# Swapping residues in an antibody against a phage-like tail tube protein

The target was the tail tube GTA-gp10-like protein from Defluviimonas denitrificans, and the binder was an antibody Fv.

Target sequence: MASFFREIMIAWKGVDYPVTASMRLLQRIESRGISLPSMVTNILRGEAQTSHMAYALWVLLVSAGADGVTEEEIYAVLMGASPEEIGPLRDGLILALSPAEIDGKKTDASD

Starting design: VH: QVQLVESGGGLVKPGGSLRLSCVSSGFDIESTIMSWVRQAPGGGLEWVANIIIVLDEIYYVDSVKGRFTSSRDNTKNSLFLQLNSLRAEDTGIYYCTRLGQDYDNWGQGTLVTVSS VL: DVVLTQSPLSLPVILGQPASISCRSSQSLLSSNGNTMLNWFQQRPGQSPRRLIYKASNRDSGVPERFSGSGSGTDFTLEISRVEAEDVGIYYCMQYLDYPYTFGQGTKVEIK

In silico complex, binder last:
Amino acid sequence: MASFFREIMIAWKGVDYPVTASMRLLQRIESRGISLPSMVTNILRGEAQTSHMAYALWVLLVSAGADGVTEEEIYAVLMGASPEEIGPLRDGLILALSPAEIDGKKTDASD
Amino acid sequence: QVQLVESGGGLVKPGGSLRLSCVSSGFDIESTIMSWVRQAPGGGLEWVANIIIVLDEIYYVDSVKGRFTSSRDNTKNSLFLQLNSLRAEDTGIYYCTRLGQDYDNWGQGTLVTVSS
Amino acid sequence: DVVLTQSPLSLPVILGQPASISCRSSQSLLSSNGNTMLNWFQQRPGQSPRRLIYKASNRDSGVPERFSGSGSGTDFTLEISRVEAEDVGIYYCMQYLDYPYTFGQGTKVEIK
């Protein structure tokens, strides 16, 4: 089965979870009023709202079989983490929420 | 273990071309903003370009627009910078880096010398 | 373009004494999300730059506590409370609020 979204390993508390987004999961995240394009842009700029990241990660980790994980627990970890500690979670979130690029080279785009 | 390795620098005459490579490991180049920064003789740093693969966006400093083109090969986790119509003021060490993010990773740089 | 002006450009220091570097921005670096988009980098001789401080005042992992950043809006300061021999090098501020990203001119720190 071909997937438009890639499978991304997200580590939580030392356990790797294979996360693949779906339209159903994206719609669940958006139902909280989160703009996914804005969240991805803000994550890339280091300006993401921690509560939005926590909810998105919670949705994805639970969908991948993480048991007993709560949104509040993820929020607390994100608030207390250094950039180095947050980085892998943010990278995983960006990749999980972004469609896979079709193989082949992309040319540069000008402003 | 994150690693960034630049290559492709060299000596060229004004008007010449070079192609720089940045081979990355330990992270996926699609997950971050990738940047080119150059350092002139005498020490000044200048941001050259940002490449944001998941947004399909590329930004250049004005002095290189139309002359430099960045590209990538995601299967090799590699970034490229094509330097065309080179001028003496383009001389410097070119770094591949992740700027303005939660990460701080820089390659060792590759030297470009533009001289008659 | 946002212009960053560092002062001083050359800073001879005495081991064990404090040192201070100023960075002034031609525009406020406060983002609409409340973040101050200014970083400080150190470049030791023969090495690539290394980030010391992000978002004006946050020390990067593994950076000694003797380094601190402060300031907001347009005026920023990097302080070294007790200079060590390993602190020799060039220090740059950088803004990433708006394109093009820009650096200060650099401050060369050297031991007297």
């Amino acid at each position: 089965m071909a997937s438009f979204f890639r499978e991304i390993m997200i580590a939580w508390k030392g356990v790797d979870y294979p996360v693949t987004a779906s339209m159903r999961l994206l719609q669940r995240i958006e139902s909280r009023g989160i703009s996914l394009p804005s969240m991805v842009t803000n994550i890339l700029r280091g300006e993401a709202q921690t509560s939005h990241m926590a909810y998105a990660l919670w949705v994805l980790l639970v969908s991948a079989g993480a048991d007993g994980v709560t949104e509040e627990e993820i929020y607390a970890v994100l608030m207390g983490a250094s950039p180095e500690e947050i980085g892998p979670l943010r990278d995983g979130l960006i990749l999980a929420l972004s469609p896979a690029e079709i193989d082949g080279k992309k040319t540069d785009a000008s402003d | 273990q994150v690693q960034l390795v630049e290559s492709g620098g060299g000596l060229v005459k004004p008007g010449g071309s070079l192609r720089l490579s940045c081979v990355s490991s330990g992270f996926d180049i699609e997950s971050t903003i990738m940047s080119w920064v150059r350092q002139a003789p005498g020490g000044g740093l200048e941001w050259v370009a940002n490449i944001i693969i998941v947004l399909d966006e590329i930004y250049y400093v004005d002095s290189v627009k139309g002359r430099f083109t960045s590209s990538r090969d995601n299967t090799k986790n590699s970034l490229f910078l094509q330097l065309n119509s080179l001028r003496a003021e383009d001389t410097g060490i070119y770094y591949c880096t992740r700027l303005g993010q939660d990460y701080d990773n820089w390659g060792q740089g590759t030297l470009v010398t533009v001289s008659s | 373009d946002v212009v960053l002006t560092q002062s001083p450009l050359s800073l001879p220091v005495i081991l064990g004494q404090p040192a201070s570097i100023s960075c002034r921005s031609s525009q406020s670096l406060l983002s609409s999300n409340g973040n101050t988009m200014l970083n400080w980098f150190q470049q030791r001789p023969g090495q690539s730059p290394r980030r010391l401080i992000y978002k004006a005042s946050n020390r990067d992992s593994g950076v000694p506590e003797r380094f601190s950043g402060s300031g907001s809006g347009t005026d920023f300061t990097l302080e070294i409370s007790r200079v060590e021999a390993e602190d020799v090098g060039i220090y740059y501020c950088m803004q990433y609020l708006d394109y093009p990203y820009t650096f200060g001119q650099g401050t060369k720190v050297e031991i007297k």

The site was mostly helical. It spanned target residues V40 to A48, a stretch from P83 to S98, and a segment from I102 to T107. Numbering is sequential along each chain, without an antibody numbering scheme.

A script chose the swaps and applied them to the best design so far, the incumbent. Every structure here was computed, and each effect on binding reflects how a prediction model rated the interface, with nothing measured.

1. Light-chain N33D sent computed binding sharply down. In the starting design, this CDR-L1 asparagine had rested against target E47, while the mutant could not be placed on the target with confidence. Aspartate has nearly the same shape but carries a negative charge, so repulsion from E47 was a plausible cause.

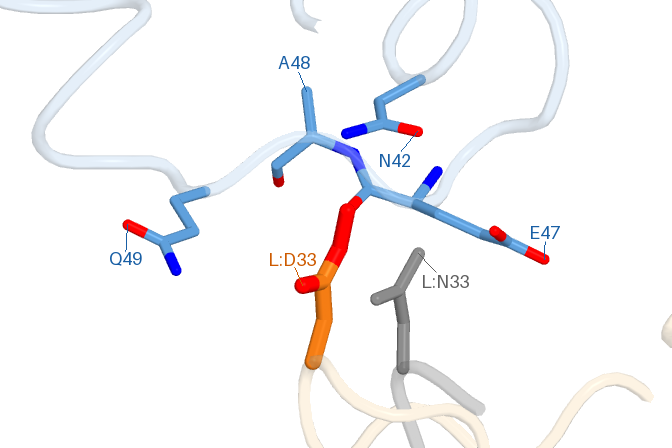
Light-chain N33D near target E47, A48 and Q49, with the old side chain gray, the new one orange and target residues blue. In every panel, a dashed line is a polar contact in that particular model; some don't hold up in repeat predictions, and the text doesn't count them.

2. Heavy-chain E30I+S31A was predicted to bind more tightly and became the incumbent. In CDR-H1, E30 had formed a salt bridge with target R6 but also sat near the like charge of target E101. Isoleucine instead packed against target L95, I102 and D103. A31 kept the serine's contacts with target D91 and L95 and added I94. In the framework, heavy-chain R72 traded its salt bridge with target E101 for backbone hydrogen bonds to target T107. Nonpolar side chains probably suited this largely greasy patch, though neither swap could be credited alone.

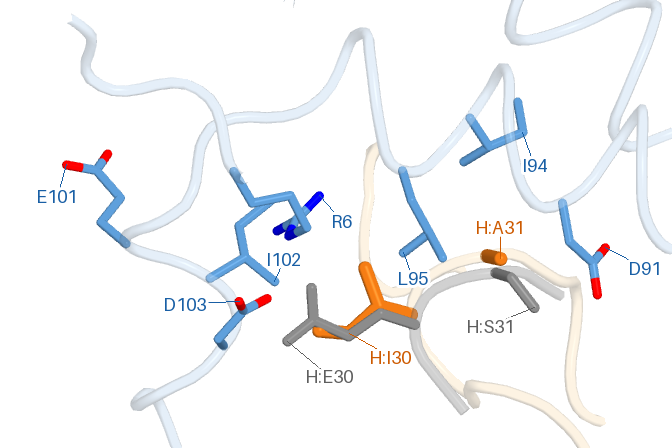
Heavy-chain E30I+S31A with target R6, D91, I94, L95, E101, I102 and D103.

3. Heavy-chain I30F+V54I was far inferior by the score. F30 kept target L95 and reached R6, but let go of I102 and D103. In CDR-H2, I54 added target V40 and S98 to the valine's contact with I94. Meanwhile, heavy-chain A31 lost target I94, and the hydrogen bonds to target T107 disappeared. The extra bulk from one or both swaps may have nudged the heavy chain out of position.

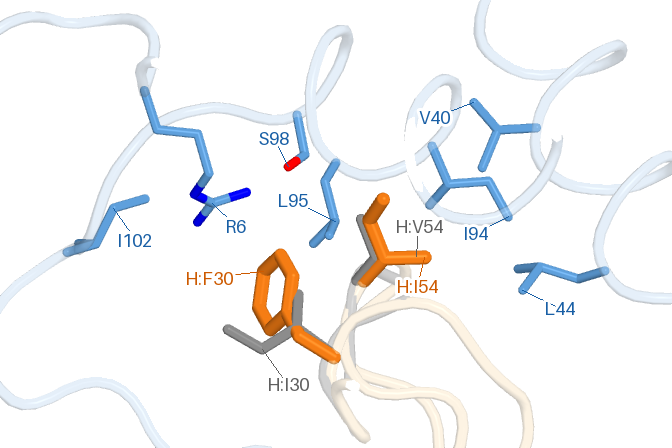
Heavy-chain I30F+V54I with target R6, V40, I94, L95, S98 and I102.

4. Heavy-chain D102A + light-chain N35Q was computed to be unfavorable. Alanine still touched target R90 from CDR-H3 but could not make the aspartate's salt bridge. Light-chain position 35 stayed at the margin, grazing target E47 before and both G46 and E47 afterward. The lost charge pair was the likelier explanation.

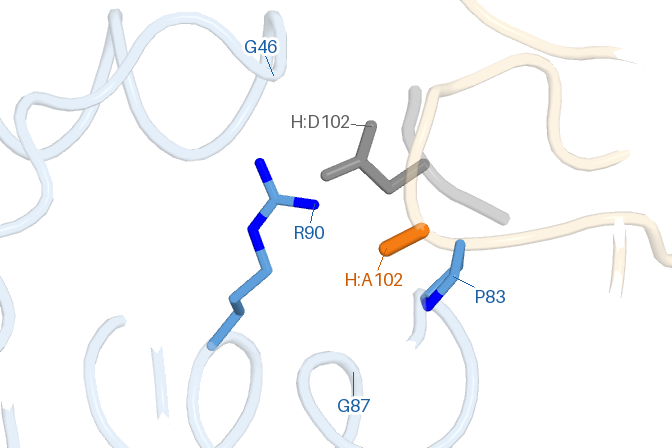
Heavy-chain D102A with target G46, P83, G87 and R90.

5. With heavy-chain I33L, computed binding held about level, and the incumbent stayed. Isoleucine had packed against target L44, whereas leucine only brushed it, and a hydrogen bond from heavy-chain N74 to the target K105 backbone was lost. This CDR-H1 position seemed to tolerate either branching pattern.

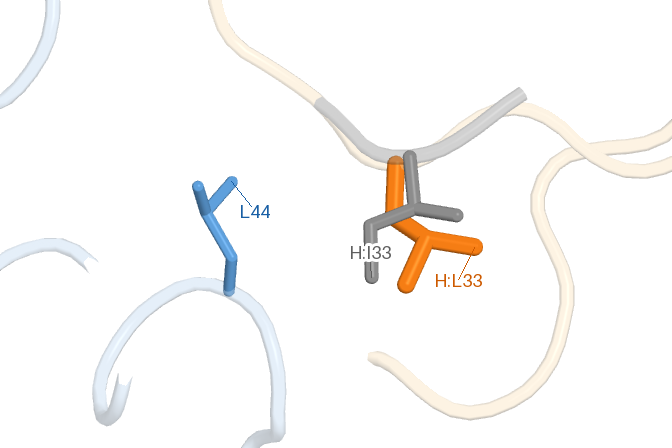
Heavy-chain I33L beside target L44.

6. The heavy-chain I30P mutant was predicted to bind more weakly. Isoleucine's packing on target L95, I102 and D103 gave way to glancing contact with I94, L95 and D103. Heavy-chain A31 also lost target I94, and heavy-chain R98 lost a salt bridge with target D91. Proline is shorter and constrains the backbone, so it probably filled the patch less well and may have disturbed the loop.

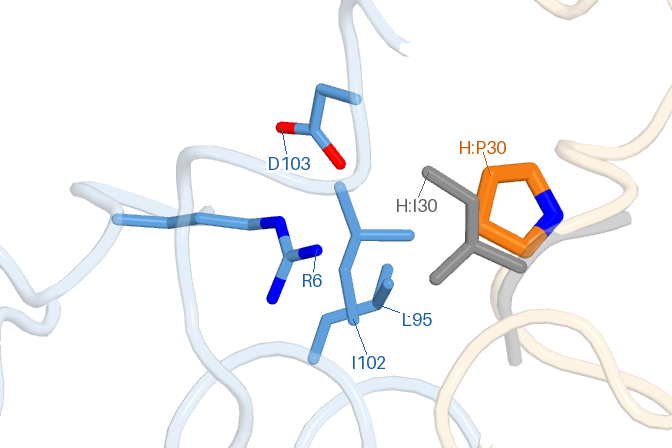
Heavy-chain I30P with target R6, L95, I102 and D103.

7. Heavy-chain Y103G + light-chain N35H was computed to be highly unfavorable. The CDR-H3 tyrosine had lain against target G87 and D91, hydrogen bonding to the backbone of the first and to the second as well. With glycine in its place, no reliable binding arrangement emerged. Since light-chain N35 had only skimmed target E47, suspicion fell mainly on the missing tyrosine.

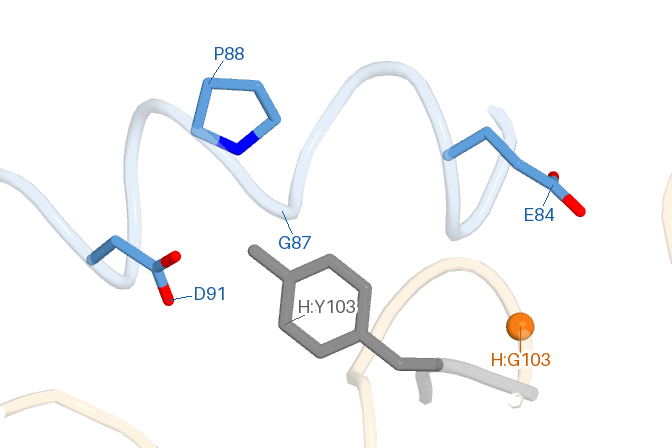
Heavy-chain Y103G, laid onto the earlier design's pose, with target E84, G87, P88 and D91.

8. After heavy-chain Y103Q, computed binding went steeply down. Glutamine can form hydrogen bonds, yet it made no lasting contact with the target. CDR-H1 loosened too, as heavy-chain D28, I30 and A31 lost target L95, I102 and I94, respectively. This lone swap showed that the tyrosine mattered in the model. Glycine leaves an open spot on a helix, and a flat ring probably covered target G87 better than a flexible amide could.

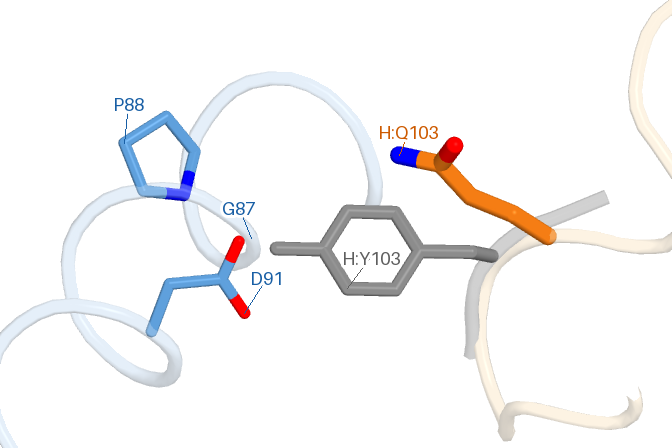
Heavy-chain Y103Q with target G87, P88 and D91.

9. Light-chain S31I+Y101M proved inferior by the score. The CDR-L1 serine had hydrogen bonded to target E47, and isoleucine could only lean against it. Light-chain position 101, in CDR-L3, had no stable target contact with either residue. Replacing the carboxylate's polar partner with hydrocarbon may have been the cost, although an indirect effect of Y101M remained possible.

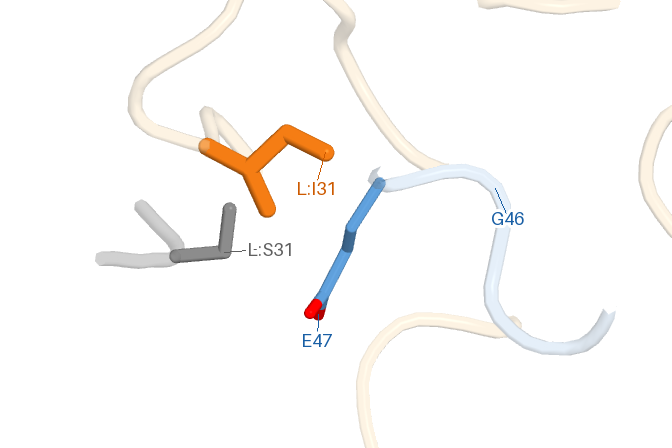
Light-chain S31I with target G46 and E47.

10. Light-chain N35K+K55Y left predicted binding essentially unchanged and was not kept. N35 and K55 had been in faint contact with target E47 and G46, respectively, and neither replacement engaged the target steadily. Even the new lysine formed no salt bridge with E47. Light-chain N33 gained a hydrogen bond to the target G46 backbone, but both swapped positions appeared peripheral.

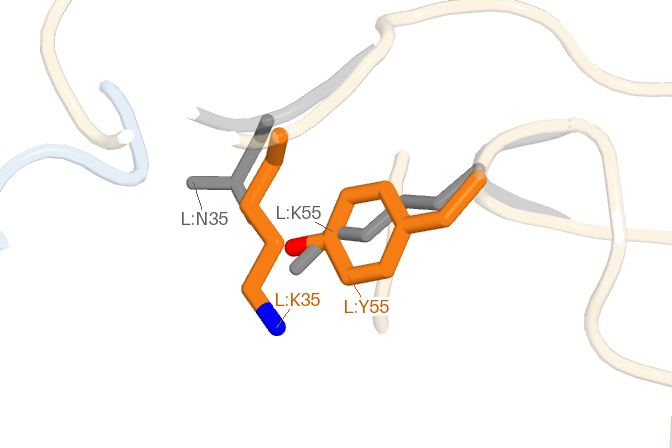
Light-chain N35K+K55Y, with the old binder laid onto the new pose and no target residue close enough to draw.

11. Heavy-chain Y103R + light-chain N35S was predicted to bind much more weakly. The model could not settle on a position for the antibody. Arginine might have been expected to pair with target D91, but it evidently did not make up for the tyrosine's packing and hydrogen bonds. Light-chain N35S could have contributed, yet the result matched the other swaps that removed the ring.

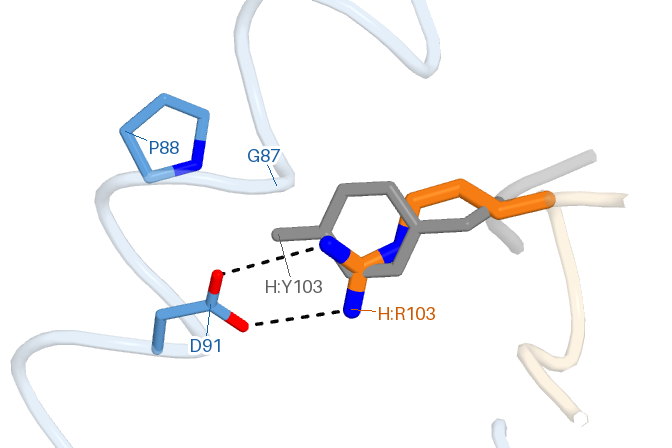
Heavy-chain Y103R with target G87, P88 and D91.

12. Light-chain N35Q+Y96N was about even with the incumbent by the score, and was set aside. Before and after, position 35 only grazed target E47, and position 96 in CDR-L3 only grazed target R45. Heavy-chain D56 and D73 gained salt bridges with target K105 and K106, while other contacts were lost, including heavy-chain L55 on target L44. The apparent tolerance of N35Q here strengthened the case against heavy-chain D102A in mutant 4.

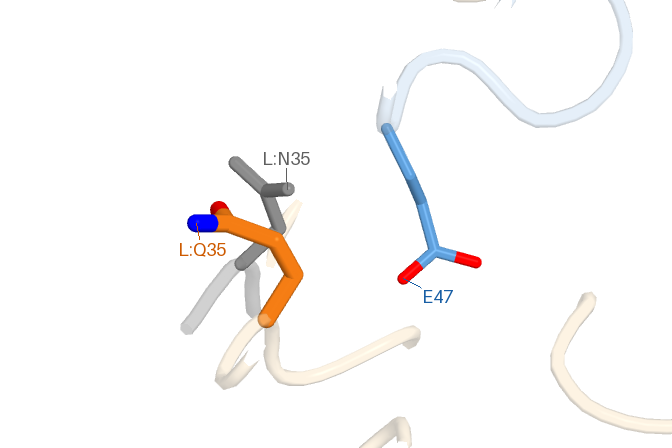
Light-chain N35Q near target E47.

13. Heavy-chain Q101E was computed to be favorable, and this mutant took over as the incumbent. The CDR-H3 glutamine had no steady partner in the previous incumbent, whereas glutamate formed a salt bridge with target R90. Heavy-chain D102 also gained packing on target G87, and light-chain N33 a hydrogen bond to the target G46 backbone. Adding negative charge beside the arginine, with little change in size, probably explained the gain.

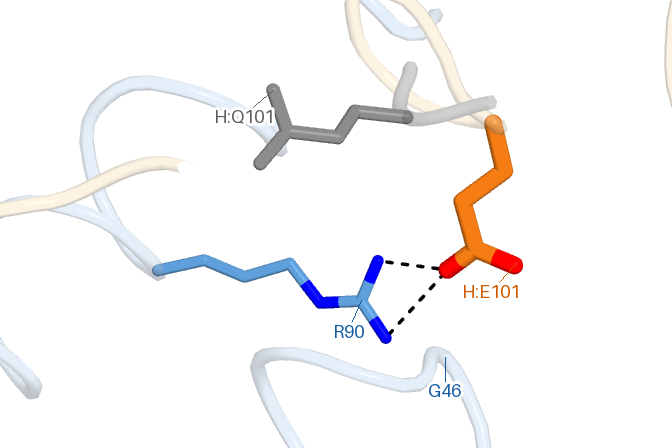
Heavy-chain Q101E with target G46 and R90, the old binder laid onto the new pose.

14. For heavy-chain A31N+T32V, computed binding went down by a wide margin. Alanine had nestled against target D91, I94 and L95, but asparagine only brushed L44 and L95. Position 32 went from light contact with target L44 and D91 to L44 alone. Heavy-chain D28 and I30 both lost target L95, and new CDR-H2 contacts did not compensate. A larger, polar residue at position 31 may have pushed CDR-H1 off the helix.

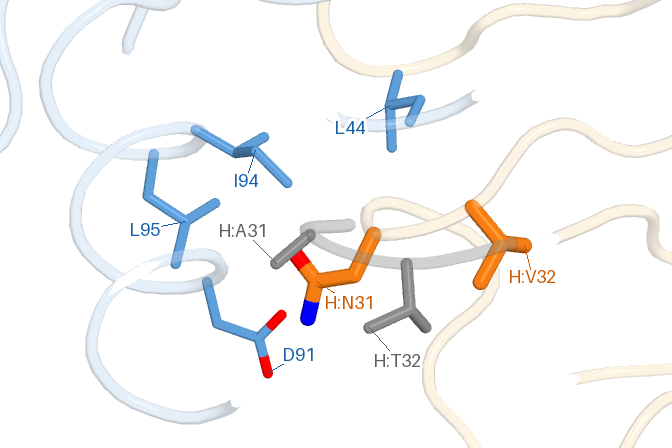
Heavy-chain A31N+T32V with target L44, D91, I94 and L95.

15. Heavy-chain T32V + light-chain Y99F was superior by the score and replaced the incumbent. Valine touched target L44 and D91 as lightly as threonine had. In CDR-L3, phenylalanine packed against target R45, which tyrosine had scarcely reached. Each swap removed a hydroxyl, and the firmer contact with R45 may have helped, but their contributions could not be separated. The result also pointed to heavy-chain A31N as the main problem in mutant 14.

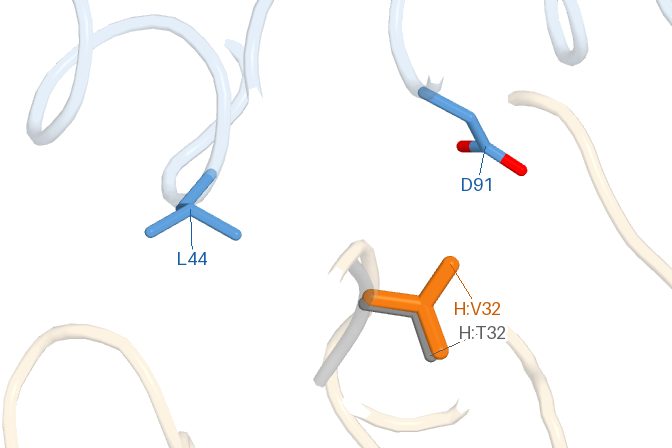
Heavy-chain T32V with target L44 and D91.

16. Heavy-chain I30M+D102Y was predicted to bind more weakly. Methionine gave up isoleucine's packing on target L95, I102 and D103 for slight contact with R6, I94 and L95. Y102 spread over target P83, I86, G87 and R90 but lacked the salt bridge to R90. The broader contact apparently did not repay these losses, and either swap could have been responsible.

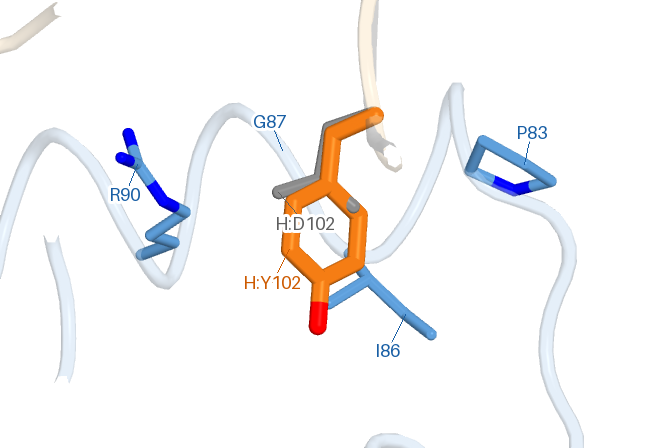
Heavy-chain D102Y with target P83, I86, G87 and R90.

The best design overall was mutant 15, which carried heavy-chain E30I+S31A+T32V+Q101E and light-chain Y99F. It was predicted to bind far more tightly than the starting design, with a confidently modelled interface.

Final design: VH: QVQLVESGGGLVKPGGSLRLSCVSSGFDIIAVIMSWVRQAPGGGLEWVANIIIVLDEIYYVDSVKGRFTSSRDNTKNSLFLQLNSLRAEDTGIYYCTRLGEDYDNWGQGTLVTVSS VL: DVVLTQSPLSLPVILGQPASISCRSSQSLLSSNGNTMLNWFQQRPGQSPRRLIYKASNRDSGVPERFSGSGSGTDFTLEISRVEAEDVGIYYCMQYLDFPYTFGQGTKVEIK

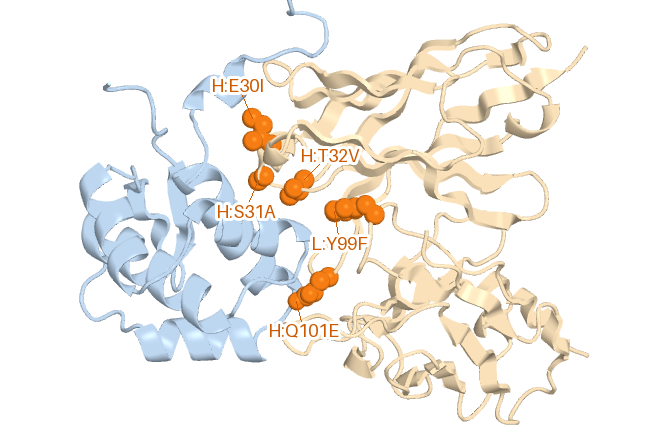
The whole final complex, with the target pale blue, the binder pale orange and side chains that differ from the start as orange spheres.

Against this target, the predictions favored a heavy chain gripping the helix from G87 to L95. Heavy-chain Y103 supplied a ring and hydrogen bonds at target G87 and D91, and every mutant that replaced it fared far worse. The patch around target I94, L95 and I102 suited isoleucine at heavy-chain position 30 and a small alanine at 31. Mutants with phenylalanine, proline or methionine at 30, or asparagine at 31, all lost ground.

Near target R90, the predictions favored acids at heavy-chain positions 101 and 102, although only D102 showed the salt bridge in the final model. Target L44 was met by aliphatic residues at heavy-chain 33, 54 and 55, and target R45 by light-chain F99 and heavy-chain E57. Around target E47, the predictions favored neutral polar residues at light-chain 31 and 33, while 35 seemed to matter little. The changes to avoid were an acid at light-chain 33 and, less certainly, a hydrophobic residue at light-chain 31 or extra bulk that trades away existing heavy-chain contacts.